# Tetratricopeptide repeat protein: a binder, one set of substitutions at a time

Our target today is a tetratricopeptide repeat protein from *Rummeliibacillus pycnus*, and our binder is a small helical protein of 63 residues.

Target sequence: MNIDKLKEEYGKLSEFIYFDGSQYFREQTSSIQRVKKFIEDAEQIINLSLINQELYFLYSTLGYAYRVINEANQAIYYFKKCLNLDEHHPKWRIVTLIRLGEAYKYANLHKKALQLFDCALNLSIDFQITNYKDFIFQHKGKCLMELGEIEFAKEYLYEALKIRKVSGHVELIQSTQTVLDYLNNNNRFE

Starting binder sequence: SLEKLVEELERLLRELREAVEAGDLEKADKTYKQIIYISSEIEDYLAFGPGISPADQAMKPSR

The two are predicted to dock like this:
């Protein structure tokens, strides 16, 4: 097993990943076994002599894989290892903060997740790296939706949608629109 | 391209020097942060060439 083969294996995981509308559109897997196979293969090479770019790939994809099998504490562990690697890499740190926030949300630590999304936004402003703002707003919106803060959730989701429509990426647009359609078609109970 | 990244770094270094000489520490801080960012992009390019690095492949947050 090497990095190139692991990249191919990671790319195929999308066949077994779906957004679960009954679970606030959290990502879930249709095959825990296939995702665990990736985890096993990635963990076998973690002790090799890897450059930081390769090690960042391992930790970030392990964090993702553990999140989608609902092992949120392991996801947090690996995304924190990413933070140890992203010194002098502000793009890496922004993305890691977003993904760590998602992992905290899966651990049902929603307020911690919101703090991390806000940290990512502040870093985006400080370094003038603006191409992740739609992801920050999307995930903050979904986190607020899970907390029952429906009007604030819609505000962030509409901001994400506005950005995504300008960039024209159909899959991103559809992801945000699906959540907004759900919120607009359902009555809030509070 | 690497050539464009190096040209951008040269421009940012001139901007940083000018900001420091003018005593504009807010502009110097913003320029320095851009230098850090461009330097990290050069590092990635040198590691993997014009292709996508493993880090870049992993860099897409969930939809």
């Amino acid at each position: 097993m090497n990095i190139d083969k692991l990249k191919e294996e990671y790319g195929k995981l999308s066949e077994f990943i779906y957004f679960d509308g009954s679970q606030y559109f959290r990502e879930q897997t249709s095959s825990i076994q296939r995702v665990k196979k990736f985890i096993e293969d990635a963990e076998q090479i973690i002790n090799l002599s890897l450059i930081n770019q390769e090690l960042y790939f391992l930790y970030s994809t392990l964090g993702y894989a553990y999140r989608v099998i609902n092992e949120a504490n392991q996801a947090i562990y690996y995304f924190k290892k990413c933070l140890n690697l992203d010194e002098h890499h502000p793009k890496w740190r922004i993305v890691t903060l977003i993904r760590l926030g998602e992992a905290y949300k899966y651990a049902n630590l929603h307020k911690k997740a919101l703090q991390l999304f806000d940290c990512a936004l502040n870093l985006s402003i400080d370094f003038q790296i603006t191409n992740y703002k739609d992801f920050i707003f999307q995930h903050k919106g979904k986190c607020l939706m899970e907390l029952g803060e429906i009007e604030f959730a819609k505000e962030y989701l509409y901001e994400a949608l506005k950005i995504r429509k300008v960039s024209g990426h159909v899959e991103l647009i559809q992801s945000t629109q699906t959540v907004l359609d759900y919120l607009n078609n359902n009555n809030r109970f509070e | 391209s690497l050539e464009k990244l190096v040209e951008e770094l040269e421009r940012l270094l001139r901007e940083l020097r000018e900001a420091v000489e003018a005593g504009d520490l807010e502009k110097a801080d913003k320029t320095y942060k851009q230098i850090i960012y461009i330097s990290s992009e050069i590092e990635d390019y040198l590691a993997f060439g014009p292709g996508i690095s493993p880090a870049d492949q992993a860099m897409k947050p969930s939809r």

Nothing here is measured: the structures are predicted, and each binding call is computed from how the predicted interface scores.

## A47P + P54K

We begin with two substitutions on the starting design. A47, in the binder's helix 2, only grazes the target's I51 and Q53. P54, in helix 3, sits against the target's K7, Q53, E54 and F57. They become proline and lysine.

A47P+P54K against the current lead, on predicted binding: advantage to the current lead. The model can't place this variant reliably, so we have no new contacts to read. One plausible problem is charge, since K54 would arrive beside the target's own K7. Proline inside a helix is a second suspect, and the pair can't be separated.

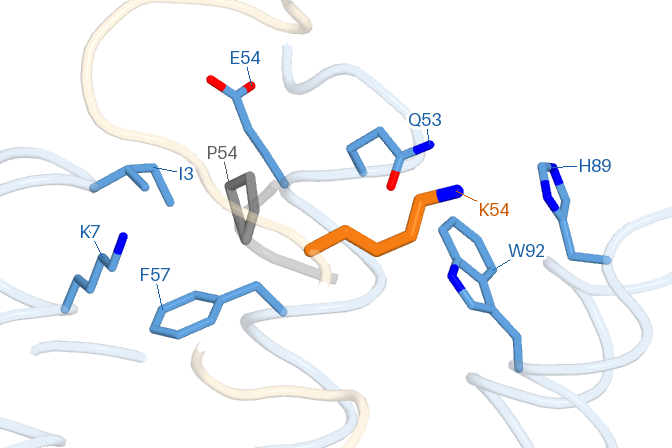
P54K in close-up, with the old side chain gray, the new one orange and target residues, among them K7, Q53, E54 and F57, in blue. Throughout, dashed lines are the polar contacts of just the one model drawn; only those that persist from model to model count as bonds in the text.

## A47L + S62V

The starting design is still the lead. A47 is back, this time changing to leucine. S62, in the loop after helix 3, hydrogen-bonds to the target's E27 and R67, and its backbone bonds to H139. It becomes valine.

Bottom line on A47L+S62V: poorer predicted binding. Again there is no dependable placement. Valine's side chain can't hydrogen-bond, so the links to E27 and R67 would be lost, which may be part of the cost. L47's share is unknown.

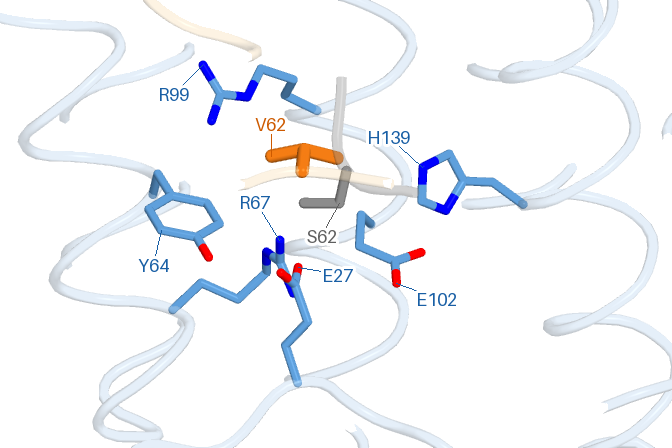
S62V in close-up, with target residues including E27, R67 and H139.

## E43S + A58G

The lead hasn't changed. E43, in helix 2, hydrogen-bonds to the target's H89. A58, in helix 3, rests on F57, while its backbone bonds to R99. The substitutions are serine and glycine.

Regarding the target, the E43S+A58G variant is predicted to be about as good a binder as the current lead, so the lead stays. S43 now bonds to Q53 instead of H89. G58 keeps the backbone bond to R99 but gives up F57, as expected when a methyl group disappears. Nearby, A55 loses W92 and M59 loses V95. The prediction seems to tolerate these small losses.

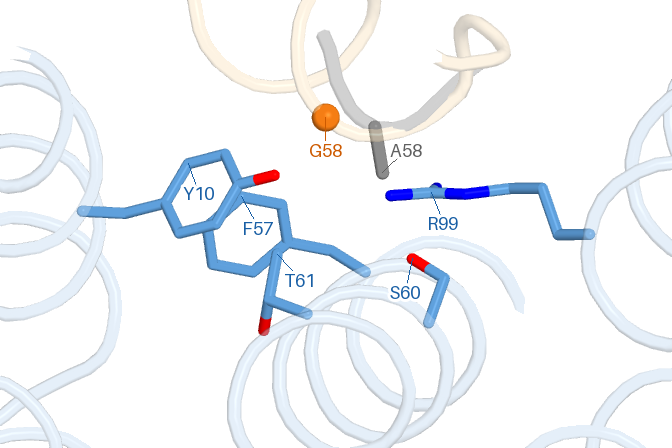
A58G in close-up, with target residues including F57 and R99.

## Q34N + Y37V

Both positions are in helix 2 of the same lead. Q34 lies against the target's Q128, and Y37 covers P90 and I129. Asparagine is a shorter amide; valine is smaller and has no ring.

The Q34N+Y37V variant probably binds less strongly, by the model's estimate. Its pose is too uncertain to give contacts. The likely reason is lost reach: both new side chains are smaller, leaving less to cover P90, I129 and Q128.

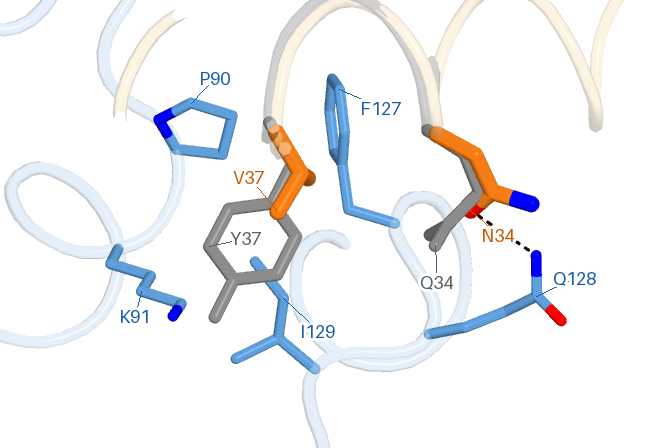
Y37V and Q34N in close-up, with target residues including P90, Q128 and I129.

## K33E + Q57Y

We're still building on the starting design. K33, in helix 2, lies along the target's D126 and F127. Q57, in helix 3, touches K7 and F57. They change to glutamate and tyrosine.

Per the model, binding after K33E+Q57Y moves downward relative to the current lead, and by a large margin. The placement is unreliable here too. K33E swaps a positive charge for a negative one beside D126, so repulsion is a reasonable inference. How much Y57 adds can't be told.

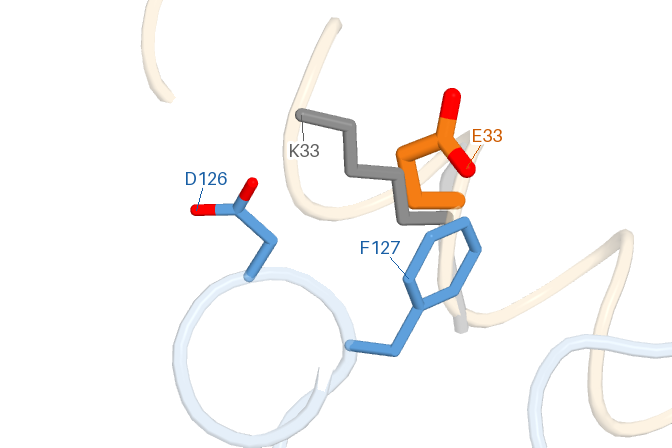
K33E in close-up, the variant laid onto the earlier design's pose, with target residues D126 and F127.

## L16F + R63K

L16 is in helix 1 and has no steady contact with the target. R63, in the C-terminal loop, is busy: it packs against F19, E171, L172 and S175, forms a salt bridge with E171, and its backbone bonds to Q138, R164 and S175. The substitutions are phenylalanine and lysine.

L16F+R63K against the current lead, on predicted binding: a large advantage to the variant, which becomes the new lead. F16 still has no steady target contact. K63 keeps the salt bridge and the backbone bonds, and loses only its packing on S175. Keeping the positive charge fits E171, but that explains contacts preserved, not a gain. The contacts leave the size of this jump unexplained.

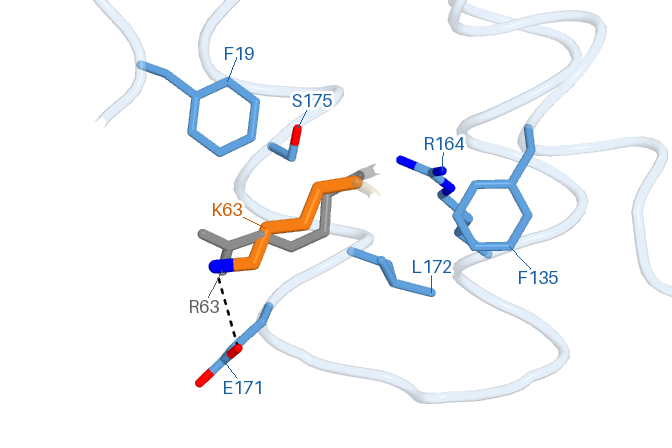
R63K in close-up, with target residues including F19, E171, L172 and S175.

## K30R + P61L + K63R

Now we work on the design carrying F16 and K63. K30, in helix 2, just grazes the target's Q128. P61, in the loop, sits on Y10 and Y64 in this lead's pose. K63 holds the contacts we just saw, and here it returns to arginine, while K30 becomes arginine and P61 leucine.

Bottom line on K30R+P61L+K63R: improved predicted binding, and all three substitutions are carried forward. L61 adds S14 to its two tyrosines, consistent with a longer, flexible greasy side chain filling more of a mostly nonpolar patch. R63 recovers S175, keeps its salt bridge, and gives up packing on E171 and a backbone bond to S175. R30 does no more than K30 did. The credit belongs to the set.

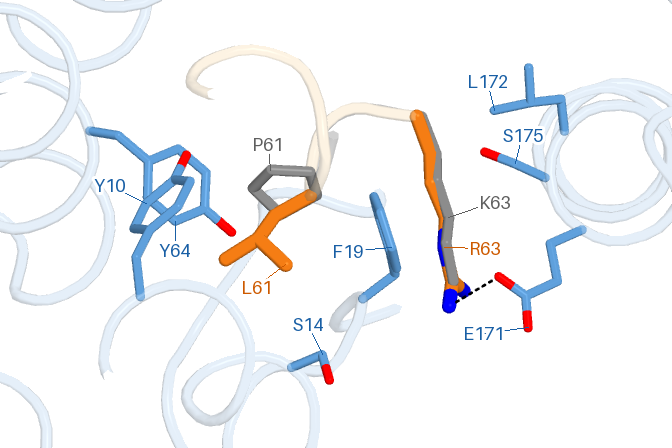
K63R and P61L in close-up, with target residues including Y10, S14, Y64, E171 and L172.

## P54M + Q57D

Both sites are in helix 3 of the new lead. P54 now rests on the target's Q53, Y56 and W92, and Q57 on K7 and F57. They change to methionine and aspartate.

Regarding the target, the P54M+Q57D variant is predicted to be a worse binder than the current lead. D57 does form a salt bridge with K7 and still touches F57. M54, however, shifts to K7, Q53 and F57, leaving Y56 and W92. D44 also loses its hydrogen bond to W92, and Y37 its packing on K91. The losses around W92 may outweigh the new charge pair, though the two substitutions can't be scored apart.

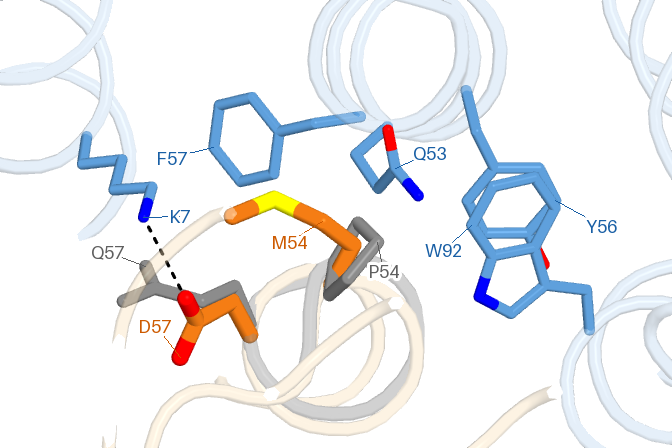
P54M and Q57D in close-up, with target residues including K7, Q53, Y56, F57 and W92.

## R30K + Q34L

The lead remains the one with R30, L61 and R63. R30 grazes the target's Q128, while Q34 both packs on Q128 and hydrogen-bonds to it. Here R30 goes back to lysine and Q34 becomes leucine.

The R30K+Q34L variant probably binds about as strongly as the current lead, according to the prediction, and the lead stays put. K30 has no steady contact. L34 still packs on Q128 but can't hydrogen-bond through its side chain. Packing alone may be enough at this spot, at least in this pairing.

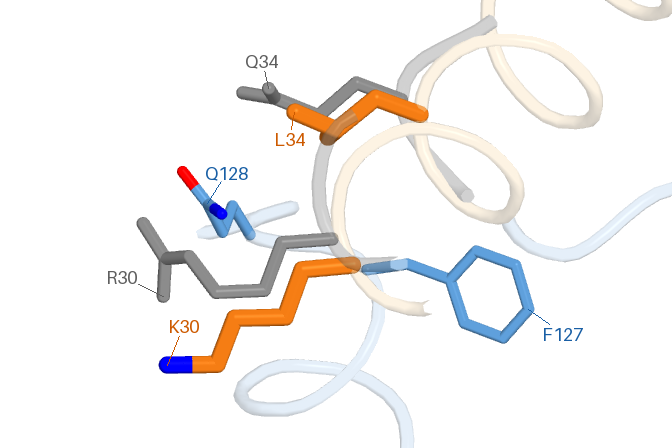
Q34L and R30K in close-up, with target residues F127 and Q128.

## E41Q + A47P

E41, in helix 2 of the same lead, forms a salt bridge with the target's K91. A47, further along that helix, packs on Q53. They become glutamine and proline.

Per the model, binding after E41Q+A47P moves far downward relative to the current lead. Neither new residue keeps a steady target contact. Glutamine is nearly glutamate's size but has no charge, so the lost salt bridge is a likely contributor. D44 also loses its bond to Q53, and P47 may share the blame.

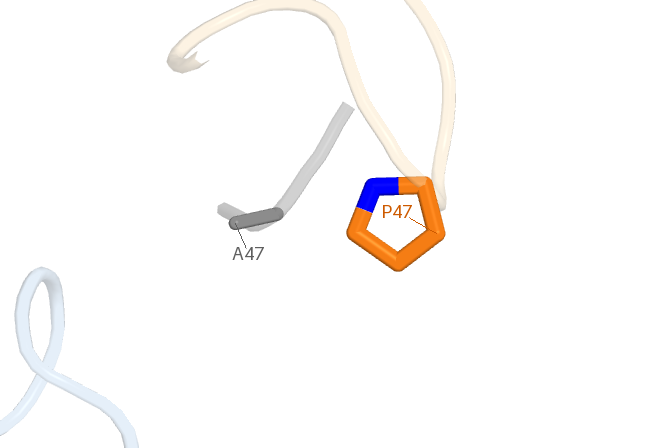
A47P in close-up, the old binder laid onto the new pose, with no target residue close enough to be drawn.

## A55K + D56A

These neighbors sit in helix 3 of the unchanged lead. A55 nestles against the target's K91, W92 and V95. D56 forms a salt bridge with K91 and hydrogen-bonds to Y132. The substitutions are lysine and alanine.

A55K+D56A against the current lead, on predicted binding: a large advantage to the current lead. The variant has no dependable pose. Together the changes add a positive charge next to K91 and remove the negative one that paired with it, so an electrostatic penalty is the natural inference.

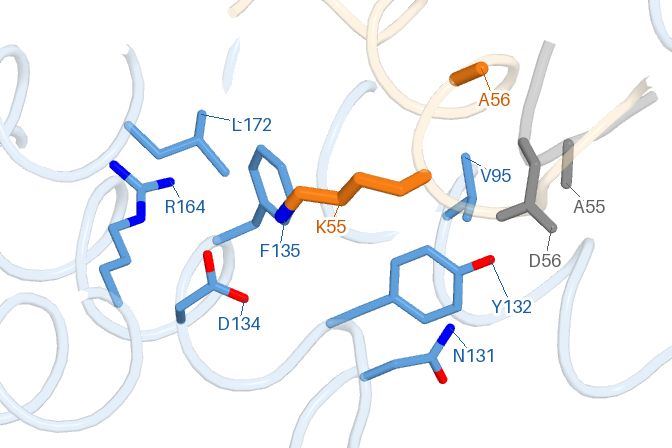
A55K and D56A in close-up, the variant laid onto the earlier design's pose, with target residues including V95, Y132 and F135.

## F48W + Q57E

F48, near the end of helix 2, packs on the target's I3, K7, Q53, E54 and F57. Q57, in helix 3, touches K7 and F57. On the same lead, they become tryptophan and glutamate.

Bottom line on F48W+Q57E: improved predicted binding, and this pair becomes the new lead. W48 touches the same five residues, and E57 the same two. A larger aromatic surface and a negative charge near K7 both suit this patch, but the contact list barely changes, so that remains an inference about the pair.

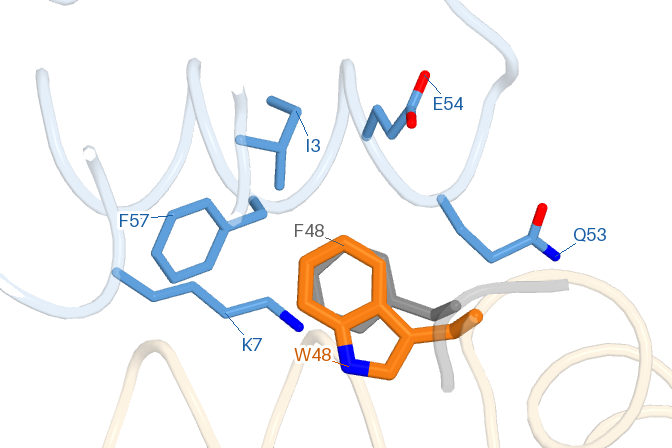
F48W in close-up, with target residues I3, K7, Q53, E54 and F57.

## E43K + D44N + M59L

On the lead with W48 and E57, E43 hydrogen-bonds to the target's H89. D44 bonds to Q53 and W92 and packs on W92. M59, in helix 3, packs on V95, R99 and F135. The three become lysine, asparagine and leucine.

Regarding the target, the E43K+D44N+M59L variant is predicted to be a worse binder than the current lead. K43 merely skims Q53 and H89, N44 drops its bond to W92, and L59 trades F135 for Y132. Several modest losses together could explain the drop, with no way to rank them.

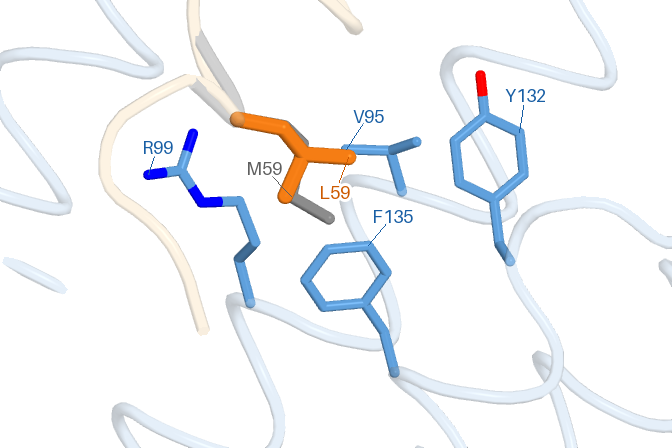
M59L in close-up, with target residues V95, R99, Y132 and F135.

## K33T + D44T + P54F

The lead is the same. K33 packs on the target's D126 and F127, D44 serves Q53 and W92 as before, and P54 rests on Q53 and W92. Two threonines and a phenylalanine go in.

The K33T+D44T+P54F variant probably binds much less strongly, as the model sees it. No pose is firm enough to interpret. Both K33 and D44 lose their charge, and T33 is too short to replace lysine's reach. F54's effect is hidden within the set.

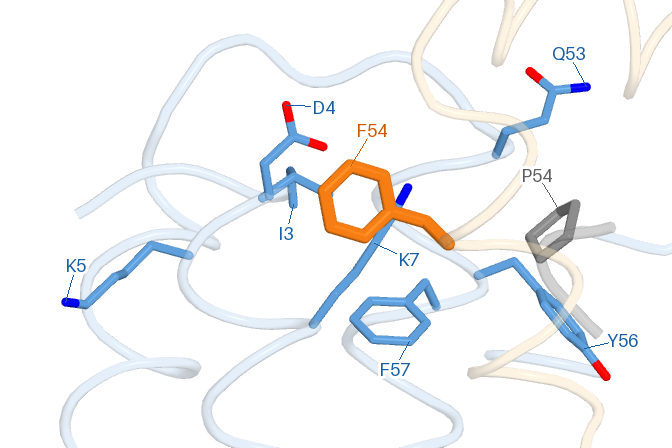
P54F in close-up, the variant laid onto the earlier design's pose, with target residues including K7, Q53, Y56 and F57.

## K33F + D44Y

The same two helix 2 positions return on the same lead: K33 over the target's D126 and F127, and D44 bonded to Q53 and W92. This time both become aromatic, phenylalanine and tyrosine.

Per the model, binding after K33F+D44Y moves far downward relative to the current lead. Once more, the placement can't be trusted. F33 might have suited F127, but it gives D126 no charge partner, and Y44 is much bulkier than aspartate. Either could be responsible.

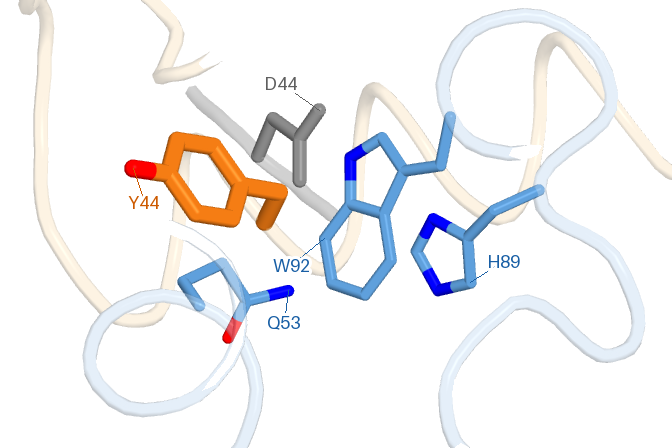
D44Y in close-up, the variant laid onto the earlier design's pose, with target residues Q53, H89 and W92.

## A58D + L61I

A58, in helix 3 of this lead, uses its backbone to bond to the target's Y10 and R99. L61, in the loop, packs on Y10, S14 and Y64. They become aspartate and isoleucine.

A58D+L61I against the current lead, on predicted binding: advantage to the current lead. That is striking, because D58 keeps both backbone bonds and adds a salt bridge with R99, plus hydrogen bonds to Y10 and S60. I61 even gains G11. On the other side, M59 loses R99 and R63 loses S175. The contacts don't really account for the result.

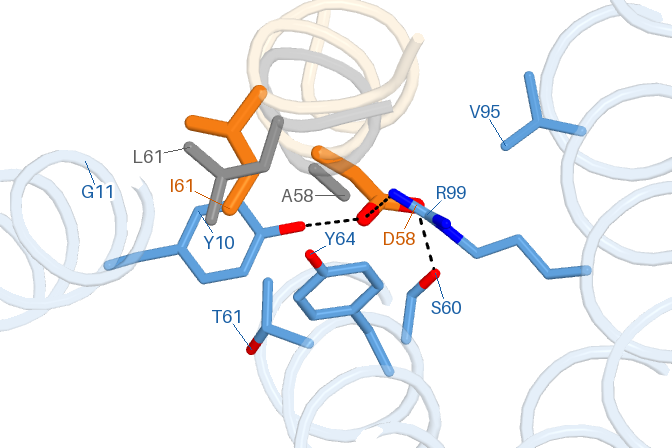
A58D and L61I in close-up, with target residues including Y10, S14, S60, Y64 and R99.

## I36Q + A55L

I36, in helix 2 of the same lead, packs on the target's H88, P90 and F127. A55, in helix 3, fits against Y56, K91, W92 and V95. Glutamine and leucine replace them.

Bottom line on I36Q+A55L: much poorer predicted binding. Q36 keeps only F127, and L55 keeps only Y56 and W92. D56 loses its salt bridge with K91, and P54 lets go of Q53 and W92. New bonds from S62 to E27 and R67 don't compensate. A polar side chain in a greasy contact and a bulkier one in a tight spot are both plausible causes.

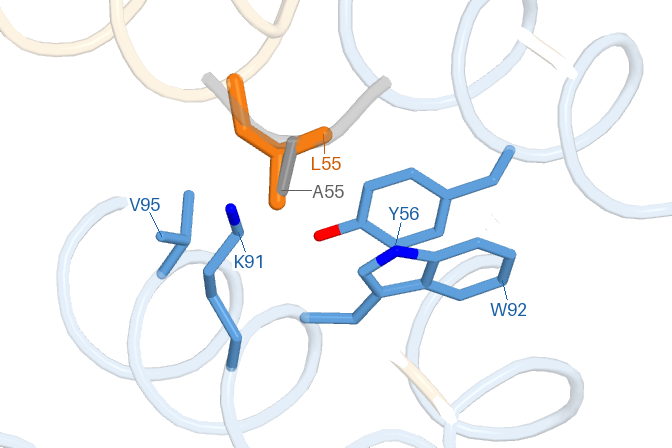
A55L in close-up, with target residues Y56, K91, W92 and V95.

## E41D + A47I + L61H

The lead still has W48 and E57. E41 forms its salt bridge with the target's K91, A47 packs on Q53, and L61 covers Y10, S14 and Y64. They change to aspartate, isoleucine and histidine.

Regarding the target, the E41D+A47I+L61H variant is predicted to be a worse binder than the current lead. Yet D41 keeps the salt bridge, I47 adds I51, and H61 adds G11 and a hydrogen bond to the backbone of Y10. Y37 loses P90 and K91, and A55 loses K91. Those losses may matter, but the contacts give no clear verdict.

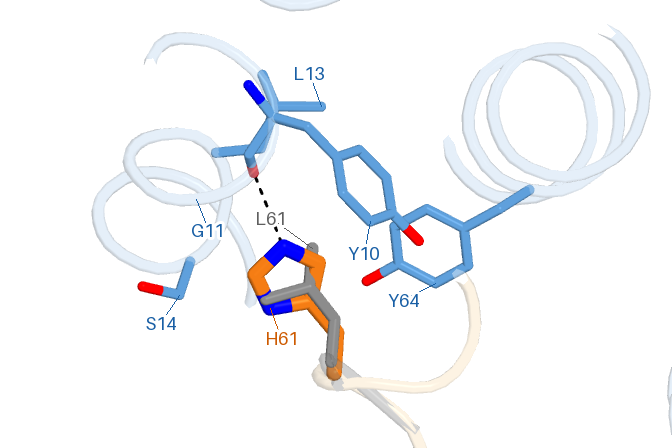
L61H in close-up, with target residues including Y10, G11, S14 and Y64.

## The final design

The best design overall is the one from F48W+Q57E. It differs from the start by L16F, K30R, F48W, Q57E and P61L, with R63 back to its original arginine, and its predicted binding is far better than the start's.

Final binder sequence: SLEKLVEELERLLREFREAVEAGDLEKADRTYKQIIYISSEIEDYLAWGPGISPADEAMKLSR

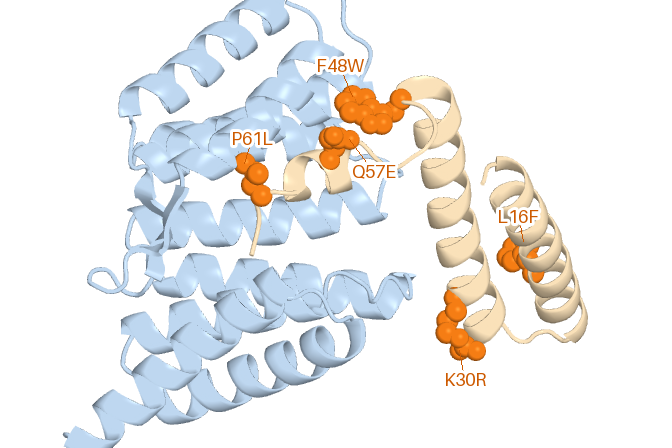
The whole final complex, with the target pale blue, the binder pale orange and the side chains that differ from the start shown as orange spheres.

## What this target wants from a binder

The predictions favor complementary charge. Keep lysine at 33 beside the target's D126, acids at 41 and 56 for K91, and a positive residue at 63 for E171. At 57, glutamate near K7 belongs to an improved pair, but aspartate came in a weaker one, so an acid there is no guarantee.

They also favor greasy contacts in the right sizes: a large aromatic at 48, isoleucine at 36, tyrosine at 37 and leucine at 61. Alanine suits the close quarters at 55, and every replacement tried at 47 sits in a weaker set. Proline at 54 and aspartate at 44 also look worth keeping. Positions 34 and 43 seem more forgiving, though not of every change.

What to avoid is reversed or missing charge near D126 and K91, polar groups in place of greasy ones, and bulk in tight spots. Most of these substitutions were tested in company, so treat each lesson as a lead to test alone. And an added contact, even a salt bridge, doesn't ensure stronger predicted binding.